The target was a thymidylate kinase-like domain-containing protein from Candidatus Falkowbacteria: MSKSNKHLFIVIEGVDGSGKTTVGEKLAEEINAVFYQTPSKFWRKKRNIVENSNVVIRFFYYFIATIFSTVEIRKILKTESVICDRYVYSTWAYHIVYGFSLLRFVSPFLIFYAFQKPDKAYYLYVSRTERENRISNRSKNTLKDRDSDTLKKTQEEFIKFSDLVIIDTSNINVEKVVNLITKDLGSGK

The starting design was a 94-residue minibinder: QEKVSLEELRRRLRRFIARLLERIADTGSPDIEREARKFLEADIDDPDFLKDFMGFAFDVFARAAANNPDFADDNDDLFDEFFELLIAFYEYRQ

Structure prediction before any mutation:
């Protein structure tokens, strides 16, 4: 069956150490899509204003930044496909874990009114053991898993989104992950 | 920073609202202007004030972004002021 001739909006989510950005960049090259990161460069500069503030303020910062990203992505989609490195799923999952507990009781209603729905969204799962191995194999300036409970809780929140397709990256390389996603995109209609 | 007075909060809120309405004048509606003015007269100590203000701002920014994708870049100072104002509100209410 031939694919639709519409442009695809694809989201890649994952924790640090999952290979998310590298997978997203390679996938964008493979399907001739624009690689887009949230929050945008403009909004990342504003993070300094809010980074030491209350978690509710940080949550709204990320939601507002993602609204502007959604509009920009929608315009790009008129002519090109988009691979988006992090999206509203990150905003939701991380802020629940880092203390905005009342968010658990809010419907993702804001997602439906404010955000472009992706055609496909993938979560790049990595086991704690594999993440630690990737970190320990990096000499100097290694990222360390500072809170294994936080990592576990974060991945549990991501898995709750029924529209995230889980890809376990623990024992496969980036090229294999890209091939799995490309195959999945080709089989969808 | 720290403890802004209620008087200073009202002054900052008034300034922000005026600048917001100016920056959306070509896309705003009379309803947006009327809603914005309610916050100028609202009781800042109302438990719902900050939630309502953030919801209003979210709606206005979503509409502005839909009309002009460059709105954030064109209004850098407005967003700095907005977040600084939110932080001041939270610090005041502690």
């Amino acid at each position: 069956m031939s694919k639709s001739n519409k442009h695809l909006f694809i989201v890649i989510e994952g924790v640090d150490g999952s290979g998310k950005t590298t997978v997203g960049e390679k996938l964008a090259e493979e399907i001739n899509a624009v690689f887009y990161q949230t929050p945008s460069k403009f909004w990342r500069k504003k993070r300094n204003i809010v980074e030491n503030s209350n978690v509710v303020i940080r949550f709204f910062y990320y939601f507002i930044a993602t609204i502007f990203s959604t509009v920009e992505i929608r315009k790009i989609l008129k002519t090109e496909s988009v691979i988006c490195d992090r999206y509203v799923y990150s905003t939701w999952a991380y802020h629940i874990v880092y203390g905005f507990s009342l968010l658990r009781f809010v419907s993702p209603f804001l997602i439906f009114y404010a955000f472009q729905k992706p055609d496909k969204a993938y979560y790049l799962y990595v086991s704690r053991t594999e993440r630690e191995n990737r970190i320990s194999n990096r000499s100097k300036n290694t990222l360390k898993d500072r809170d294994s409970d936080t990592l576990k809780k974060t991945q549990e929140e991501f898995i709750k989104f029924s529209d995230l397709v889980i890809i376990d990256t623990s024992n496969i390389n980036v090229e294999k992950v890209v091939n799995l996603i490309t195959k999945d995109l080709g089989s969808g209609k | 920073q720290e403890k802004v007075s209620l008087e200073e909060l009202r002054r900052r809120l008034r300034r922000f609202i005026a600048r917001l309405l100016e920056r959306i004048a070509d896309t705003g509606s009379p309803d947006i202007e009327r809603e914005a003015r309610k916050f100028l007269e609202a009781d800042i100590d109302d438990p719902d004030f900050l939630k309502d203000f953030m919801g209003f701002a979210f709606d206005v920014f979503a509409r502005a972004a839909a009309n002009n994708p460059d709105f954030a870049d064109d209004n850098d100072d407005l967003f700095d002021e907005f977040f600084e104002l939110l932080i001041a509100f939270y610090e005041y209410r502690q």

The site was a largely hydrophobic, helical face of the target, running from Phe42 to Val71 and rich in aromatic residues, with the charged Lys46 among them. The binder covered it with its third and fourth helices and the loop between them. No binder here was made or tested, and all structures and binding effects are predictions. Each step mutated the best design so far, called the incumbent.

With alanine 65 to tyrosine in place, the binder was predicted to underperform the incumbent. Ala65, in the third helix, had rested against the target's Phe68, and the variant found no reliable binding pose. There was probably too little room for an aromatic ring.

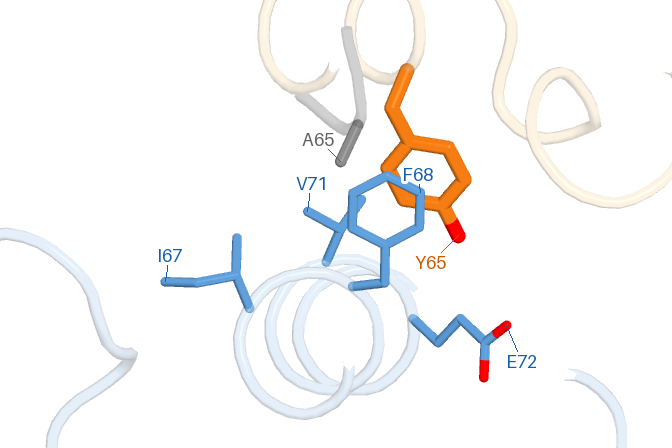
Alanine 65 to tyrosine near the target's Ile67, Phe68, Val71 and Glu72, with the old side chain gray, the new one orange and target residues blue. Each close-up shows one of several predicted models, with close polar atoms joined by dashes; the discussion ignores those that don't recur across predictions.

After phenylalanine 82 to tyrosine and isoleucine 87 to tryptophan, predicted binding was far weaker. In the fourth helix, Phe82 had only grazed the target's Ile64, while Ile87 had nestled among Ile49, Ser53 and Ile57. No dependable complex emerged. The bulky tryptophan may have crowded that spot, but the two mutations could not be separated.

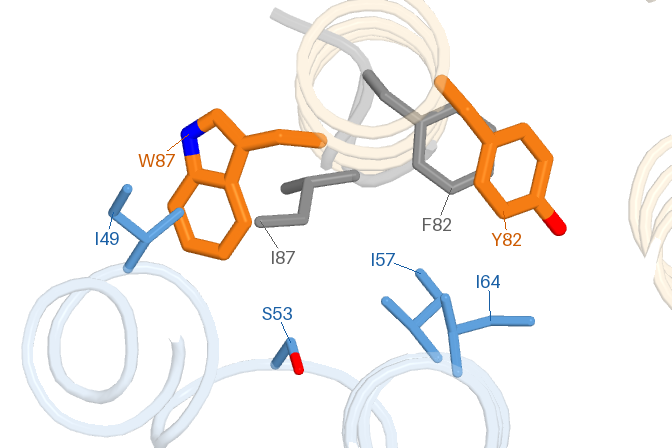
Isoleucine 87 to tryptophan and phenylalanine 82 to tyrosine, with the target's Ile49, Ser53, Ile57 and Ile64.

With phenylalanine 58 to glutamine and tyrosine 90 to phenylalanine, modelled binding improved. In the third helix, position 58 kept the target's Phe63 and traded Ile67 for Phe60. In the fourth, Phe90 met Asn54, Val56 and Ile57 just as tyrosine had, suggesting that the hydroxyl was dispensable. The binder's Asp80 also added packing to its salt bridge with the target's Lys46. Neither mutation could be credited alone, and both entered the incumbent.

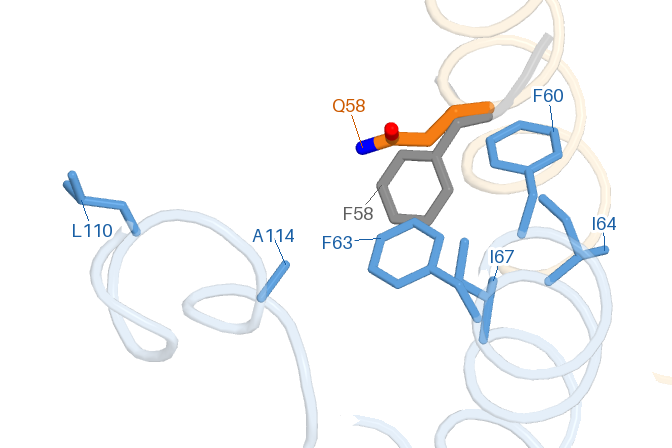
Phenylalanine 58 to glutamine, with the target's Phe60, Phe63, Ile64, Ile67, Leu110 and Ala114.

Alanine 72 to aspartate was computed to be a strongly affinity-reducing change. This loop alanine had lain against the target's Phe42 and Phe68, and the variant could not be placed with confidence. A carboxylate among aromatic rings gives up water and needs a polar partner in return, which this design may not have been positioned to find.

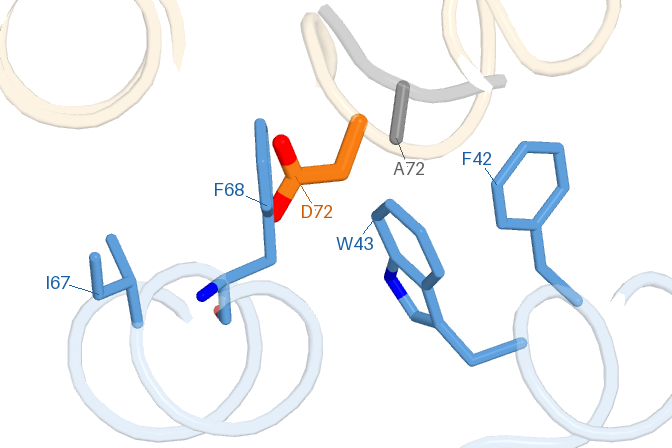
Alanine 72 to aspartate, laid onto the earlier pose beside the target's Phe42, Trp43, Ile67 and Phe68.

The phenylalanine 82 to methionine substitution was roughly neutral for predicted affinity. Both side chains touched the target's Phe60, so a flexible hydrophobic group seemed able to replace the ring. The binder's Met54 and Leu86 gained contacts while Gln58 and Asp80 lost some, and the incumbent kept Phe82.

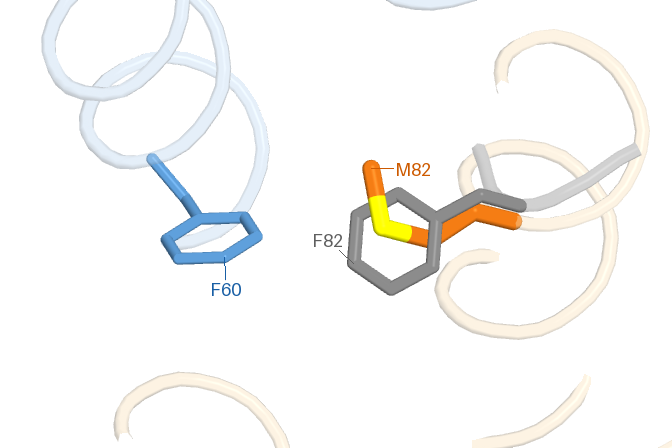
Phenylalanine 82 to methionine beside the target's Phe60.

With alanine 62 to methionine and aspartate 80 to methionine in place, the binder was predicted to fall far short of the incumbent. Ala62, in the third helix, had sat against the target's Ile67, and Asp80 had paired with Lys46 and touched Ile49. The variant had no trustworthy pose. Crowding at 62, the missing charge at 80, or both could have been responsible.

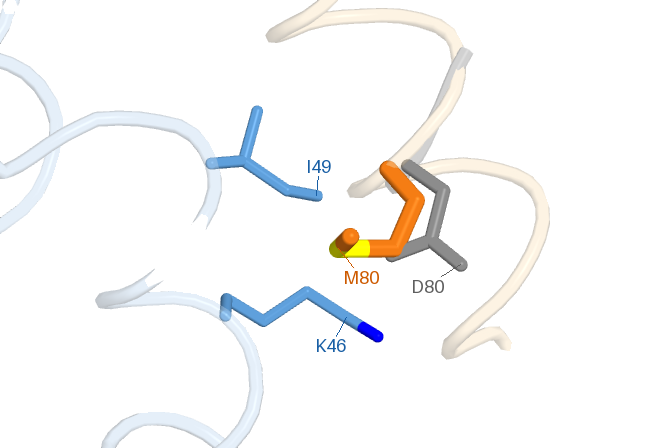
Aspartate 80 to methionine, laid onto the earlier pose beside the target's Lys46 and Ile49.

After alanine 62 to glutamate and alanine 65 to histidine, computed binding was much weaker. The two methyl groups had let the third helix lie close to the target's Ile67 and Phe68. Larger, polar side chains plausibly fitted that hydrophobic surface poorly, and the binder's placement became uncertain.

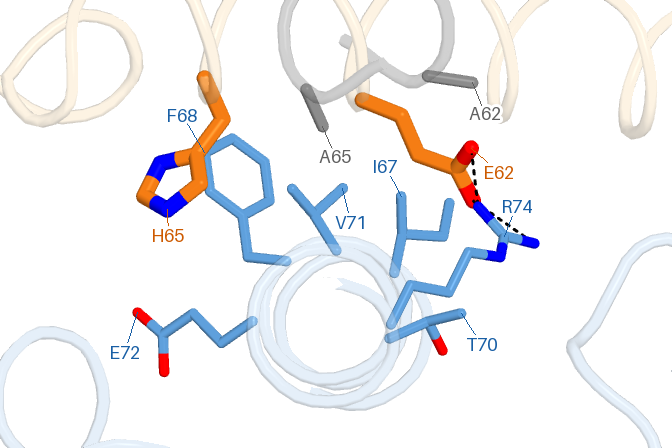
Alanine 65 to histidine and alanine 62 to glutamate, with the target's Ile67, Phe68, Thr70, Val71, Glu72 and Arg74.

With glutamine 58 to valine and leucine 86 to methionine, predicted binding held about level. Val58 retained the target's Phe60 and Phe63 and added Ile64, while position 86, in the fourth helix, switched from Phe60 to Ile57. The binder's Asp80 and Phe82 each lost some packing. Gains and losses may have cancelled, and neither mutation was carried forward.

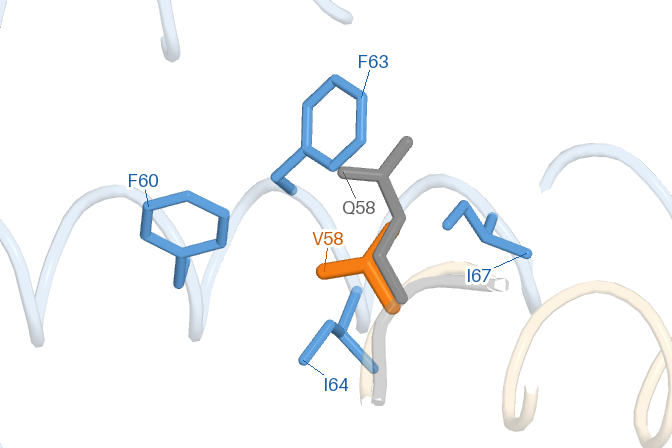
Glutamine 58 to valine, with the target's Phe60, Phe63, Ile64 and Ile67.

In the modelled complex, alanine 65 to glutamate was a sharply affinity-reducing change. It put a long, charged side chain where a methyl had met the target's Phe68, and no convincing pose remained. Together with the tyrosine and histidine variants, this suggested that the position needed to stay small.

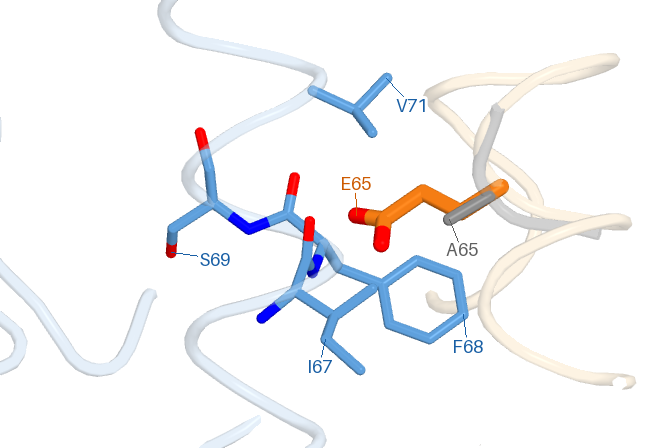
Alanine 65 to glutamate, laid onto the earlier pose beside the target's Ile67, Phe68, Ser69 and Val71.

The paired substitutions alanine 65 to glutamate and aspartate 73 to glutamate greatly reduced predicted affinity. Asp73, in the loop, had only brushed the target's Phe42, and again the complex was not reliably modelled. Since Glu65 alone had already caused a large drop, this step said little about position 73.

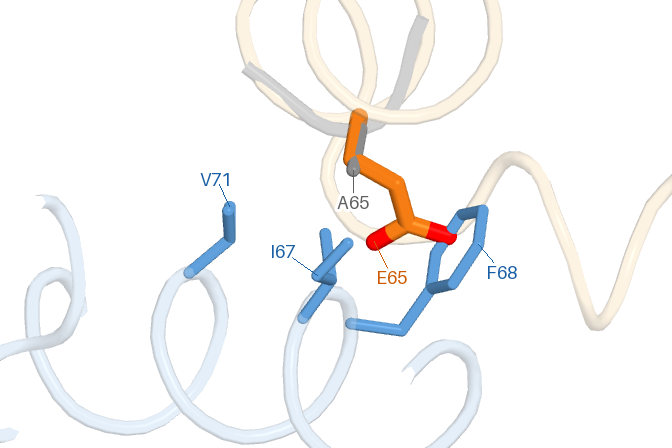
Alanine 65 to glutamate, laid onto the earlier pose beside the target's Ile67, Phe68 and Val71.

With aspartate 80 to valine and leucine 86 to phenylalanine in place, the binder was expected to underperform the incumbent by a wide margin. Valine could not reproduce the salt bridge to the target's Lys46, and phenylalanine added bulk where Leu86 had met Phe60. The pose was uncertain. Both variants lacking Asp80 had now fared badly, though each carried a second mutation.

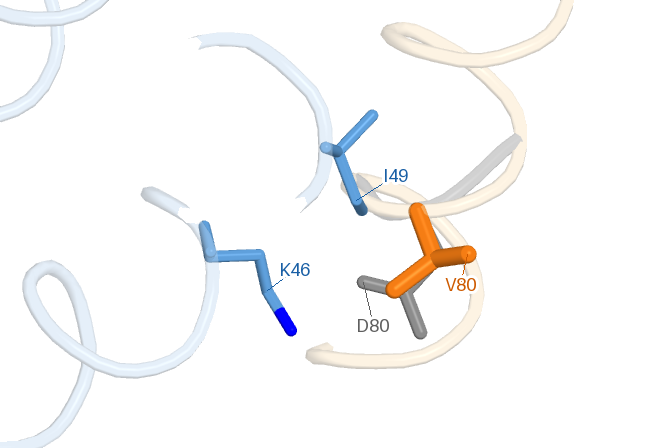
Aspartate 80 to valine, laid onto the earlier pose beside the target's Lys46 and Ile49.

After methionine 54 to phenylalanine and phenylalanine 83 to isoleucine, predicted binding was far weaker. Met54, in the third helix, had touched the target's Phe60, and Phe83, in the fourth, had spanned Trp43, Val50 and Tyr61. No credible pose was found. Isoleucine may have been too short to fill that aromatic pocket, although the rigid ring at 54 could also have contributed.

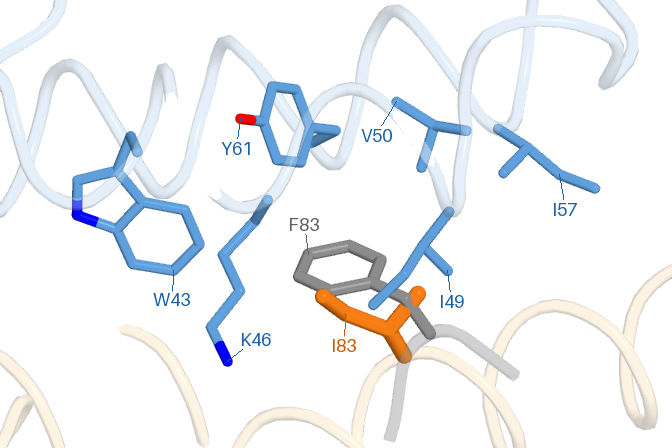
Phenylalanine 83 to isoleucine, with the target's Trp43, Lys46, Ile49, Val50, Ile57 and Tyr61.

With glutamine 58 back to phenylalanine and alanine 72 to aspartate, computed binding improved. Phe58 kept the target's Phe60 and Phe63 and reached Ile67, Val106 and Leu110. Asp72 lay against Phe42, Trp43 and Phe68 and accepted a hydrogen bond from Trp43. The binder's Lys51 and Met54 also picked up the target's Phe105, while Asp80 lost some packing against Lys46. The same aspartate had fared very badly alongside Gln58, so the ring at 58 perhaps seated the binder where the carboxylate could find its partner. Both mutations joined the incumbent.

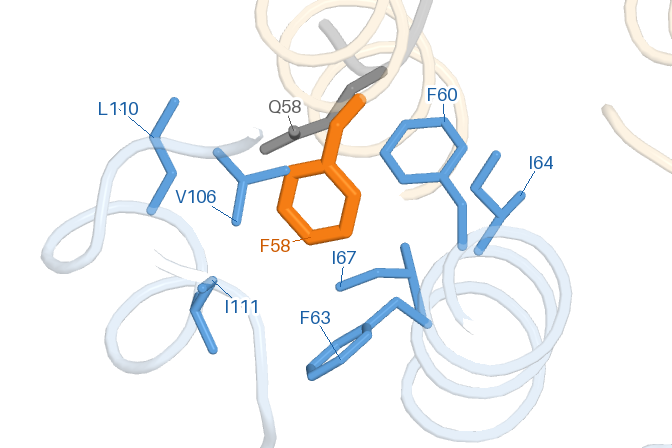
Glutamine 58 to phenylalanine, with the target's Phe60, Phe63, Ile64, Ile67, Val106, Leu110 and Ile111.

Phenylalanine 79 to methionine was predicted to be a strongly affinity-reducing change. In the fourth helix, Phe79 had bridged the target's Trp43, Lys46 and Phe68. Methionine kept the first two and reached Phe42, as did the binder's Asp73, but it let go of Phe68. A broad, flat ring seemed to matter in this aromatic cluster.

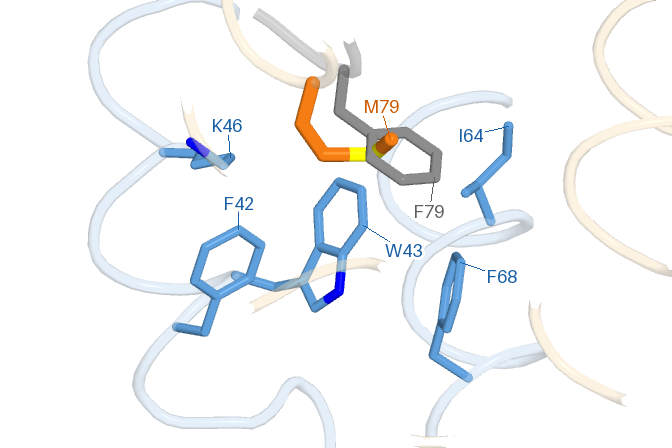
Phenylalanine 79 to methionine, with the target's Phe42, Trp43, Lys46, Ile64 and Phe68.

The substitutions glycine 55 to phenylalanine and isoleucine 87 to tyrosine markedly reduced modelled affinity. Gly55, in the third helix, had skimmed the target's Phe105, but the new ring made no lasting contact. Tyr87 kept Ser53 and Ile57 and exchanged packing against Ile49 for a hydrogen bond to its backbone. The binder's Lys51 and Met54 lost the target's Phe105, and Phe82 lost Phe60. The new bond apparently did not repay the lost packing, whichever mutation was responsible.

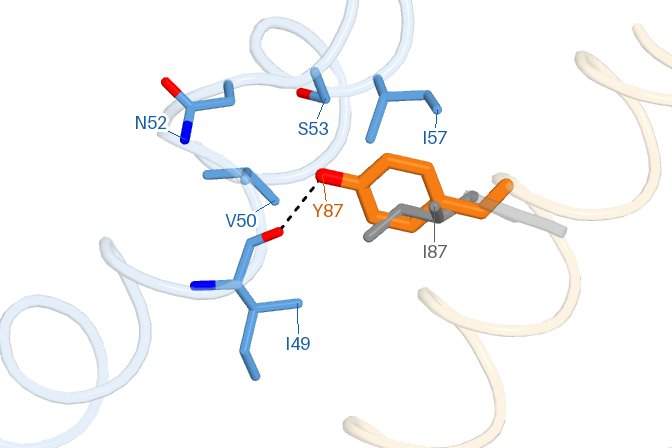
Isoleucine 87 to tyrosine, with the target's Ile49, Val50, Asn52, Ser53 and Ile57.

With methionine 54 to glutamine in place, the binder was predicted to underperform the incumbent. Methionine had touched the target's Phe60 and Phe105, whereas glutamine reached only Phe60. Although similar in length, the polar amide was probably a poorer match for those rings.

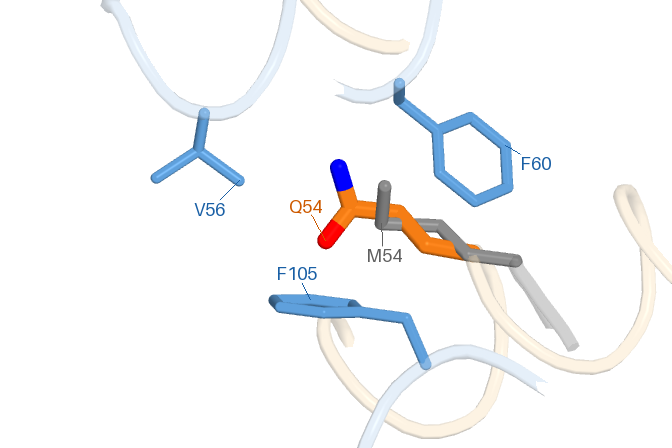
Methionine 54 to glutamine, with the target's Val56, Phe60 and Phe105.

After aspartate 73 to glutamate, predicted binding was stronger. Aspartate had sat at the fringe of the target's Phe42, and glutamate packed against it. The extra methylene likely supplied reach and nonpolar surface without changing the charge. Glu73 was carried into the incumbent.

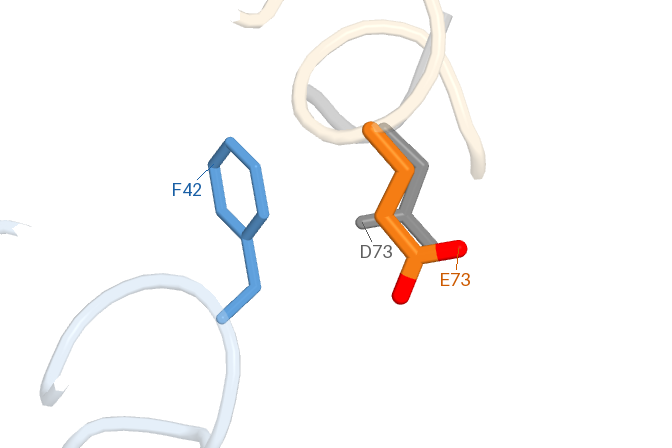
Aspartate 73 to glutamate beside the target's Phe42.

With methionine 54 to glutamine and phenylalanine 79 to methionine, computed binding worsened. Position 54 lost the target's Val56, and position 79 again lost Phe68. The binder's Asp76 gave up its backbone hydrogen bond to Lys46, although Phe83 gained Phe60 and Ile64. The direction agreed with both single mutations, but the contacts did not clearly explain why the drop was milder than for Met79 alone on the previous incumbent.

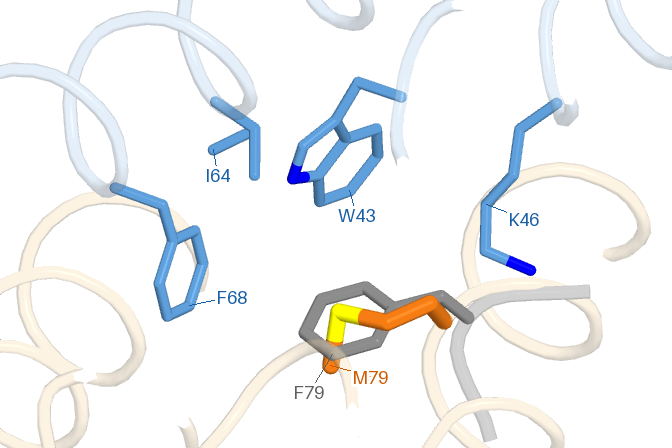
Phenylalanine 79 to methionine, with the target's Trp43, Lys46, Ile64 and Phe68.

The best design overall was this last incumbent: QEKVSLEELRRRLRRFIARLLERIADTGSPDIEREARKFLEADIDDPDFLKDFMGFAFDVFARAAANNPDFDEDNDDLFDEFFELLIAFFEYRQ

It differed from the start by alanine 72 to aspartate, aspartate 73 to glutamate and tyrosine 90 to phenylalanine. Its interface was confidently modelled, and its predicted binding was far better than that of the starting design.

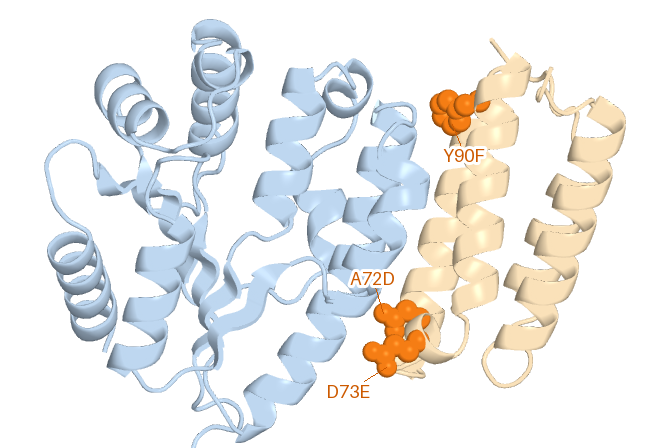
The final complex, with the target pale blue, the binder pale orange and the side chains that differ from the start as orange spheres.

For this target, the predictions favored a hydrophobic core with acidic residues along one edge. The binder's Phe79 had the clearest support, bridging the target's Trp43 and Phe68, and methionine was a poor replacement. Met54 did better than glutamine beside the target's Phe60, while position 82 accepted phenylalanine or methionine. Paired mutations gave less direct support for Phe83 in the pocket of Trp43, Val50 and Tyr61, for aliphatic Ile87 against Ile49 and Ile57, and for Phe90 over Val56 and Ile57.

Along the edge, the favored design kept Asp76 and Asp80 paired with the target's Lys46 and used Glu73 to reach Phe42. Asp72, bonded to the target's Trp43, was favored only alongside Phe58, which lay against Phe60, Phe63 and Ile67, so those two binder residues were best kept together. The predictions argued against enlarging Ala65 opposite the target's Phe68 and, more tentatively, against enlarging Ala62, placing aromatic rings at 87 or removing the charge at 80.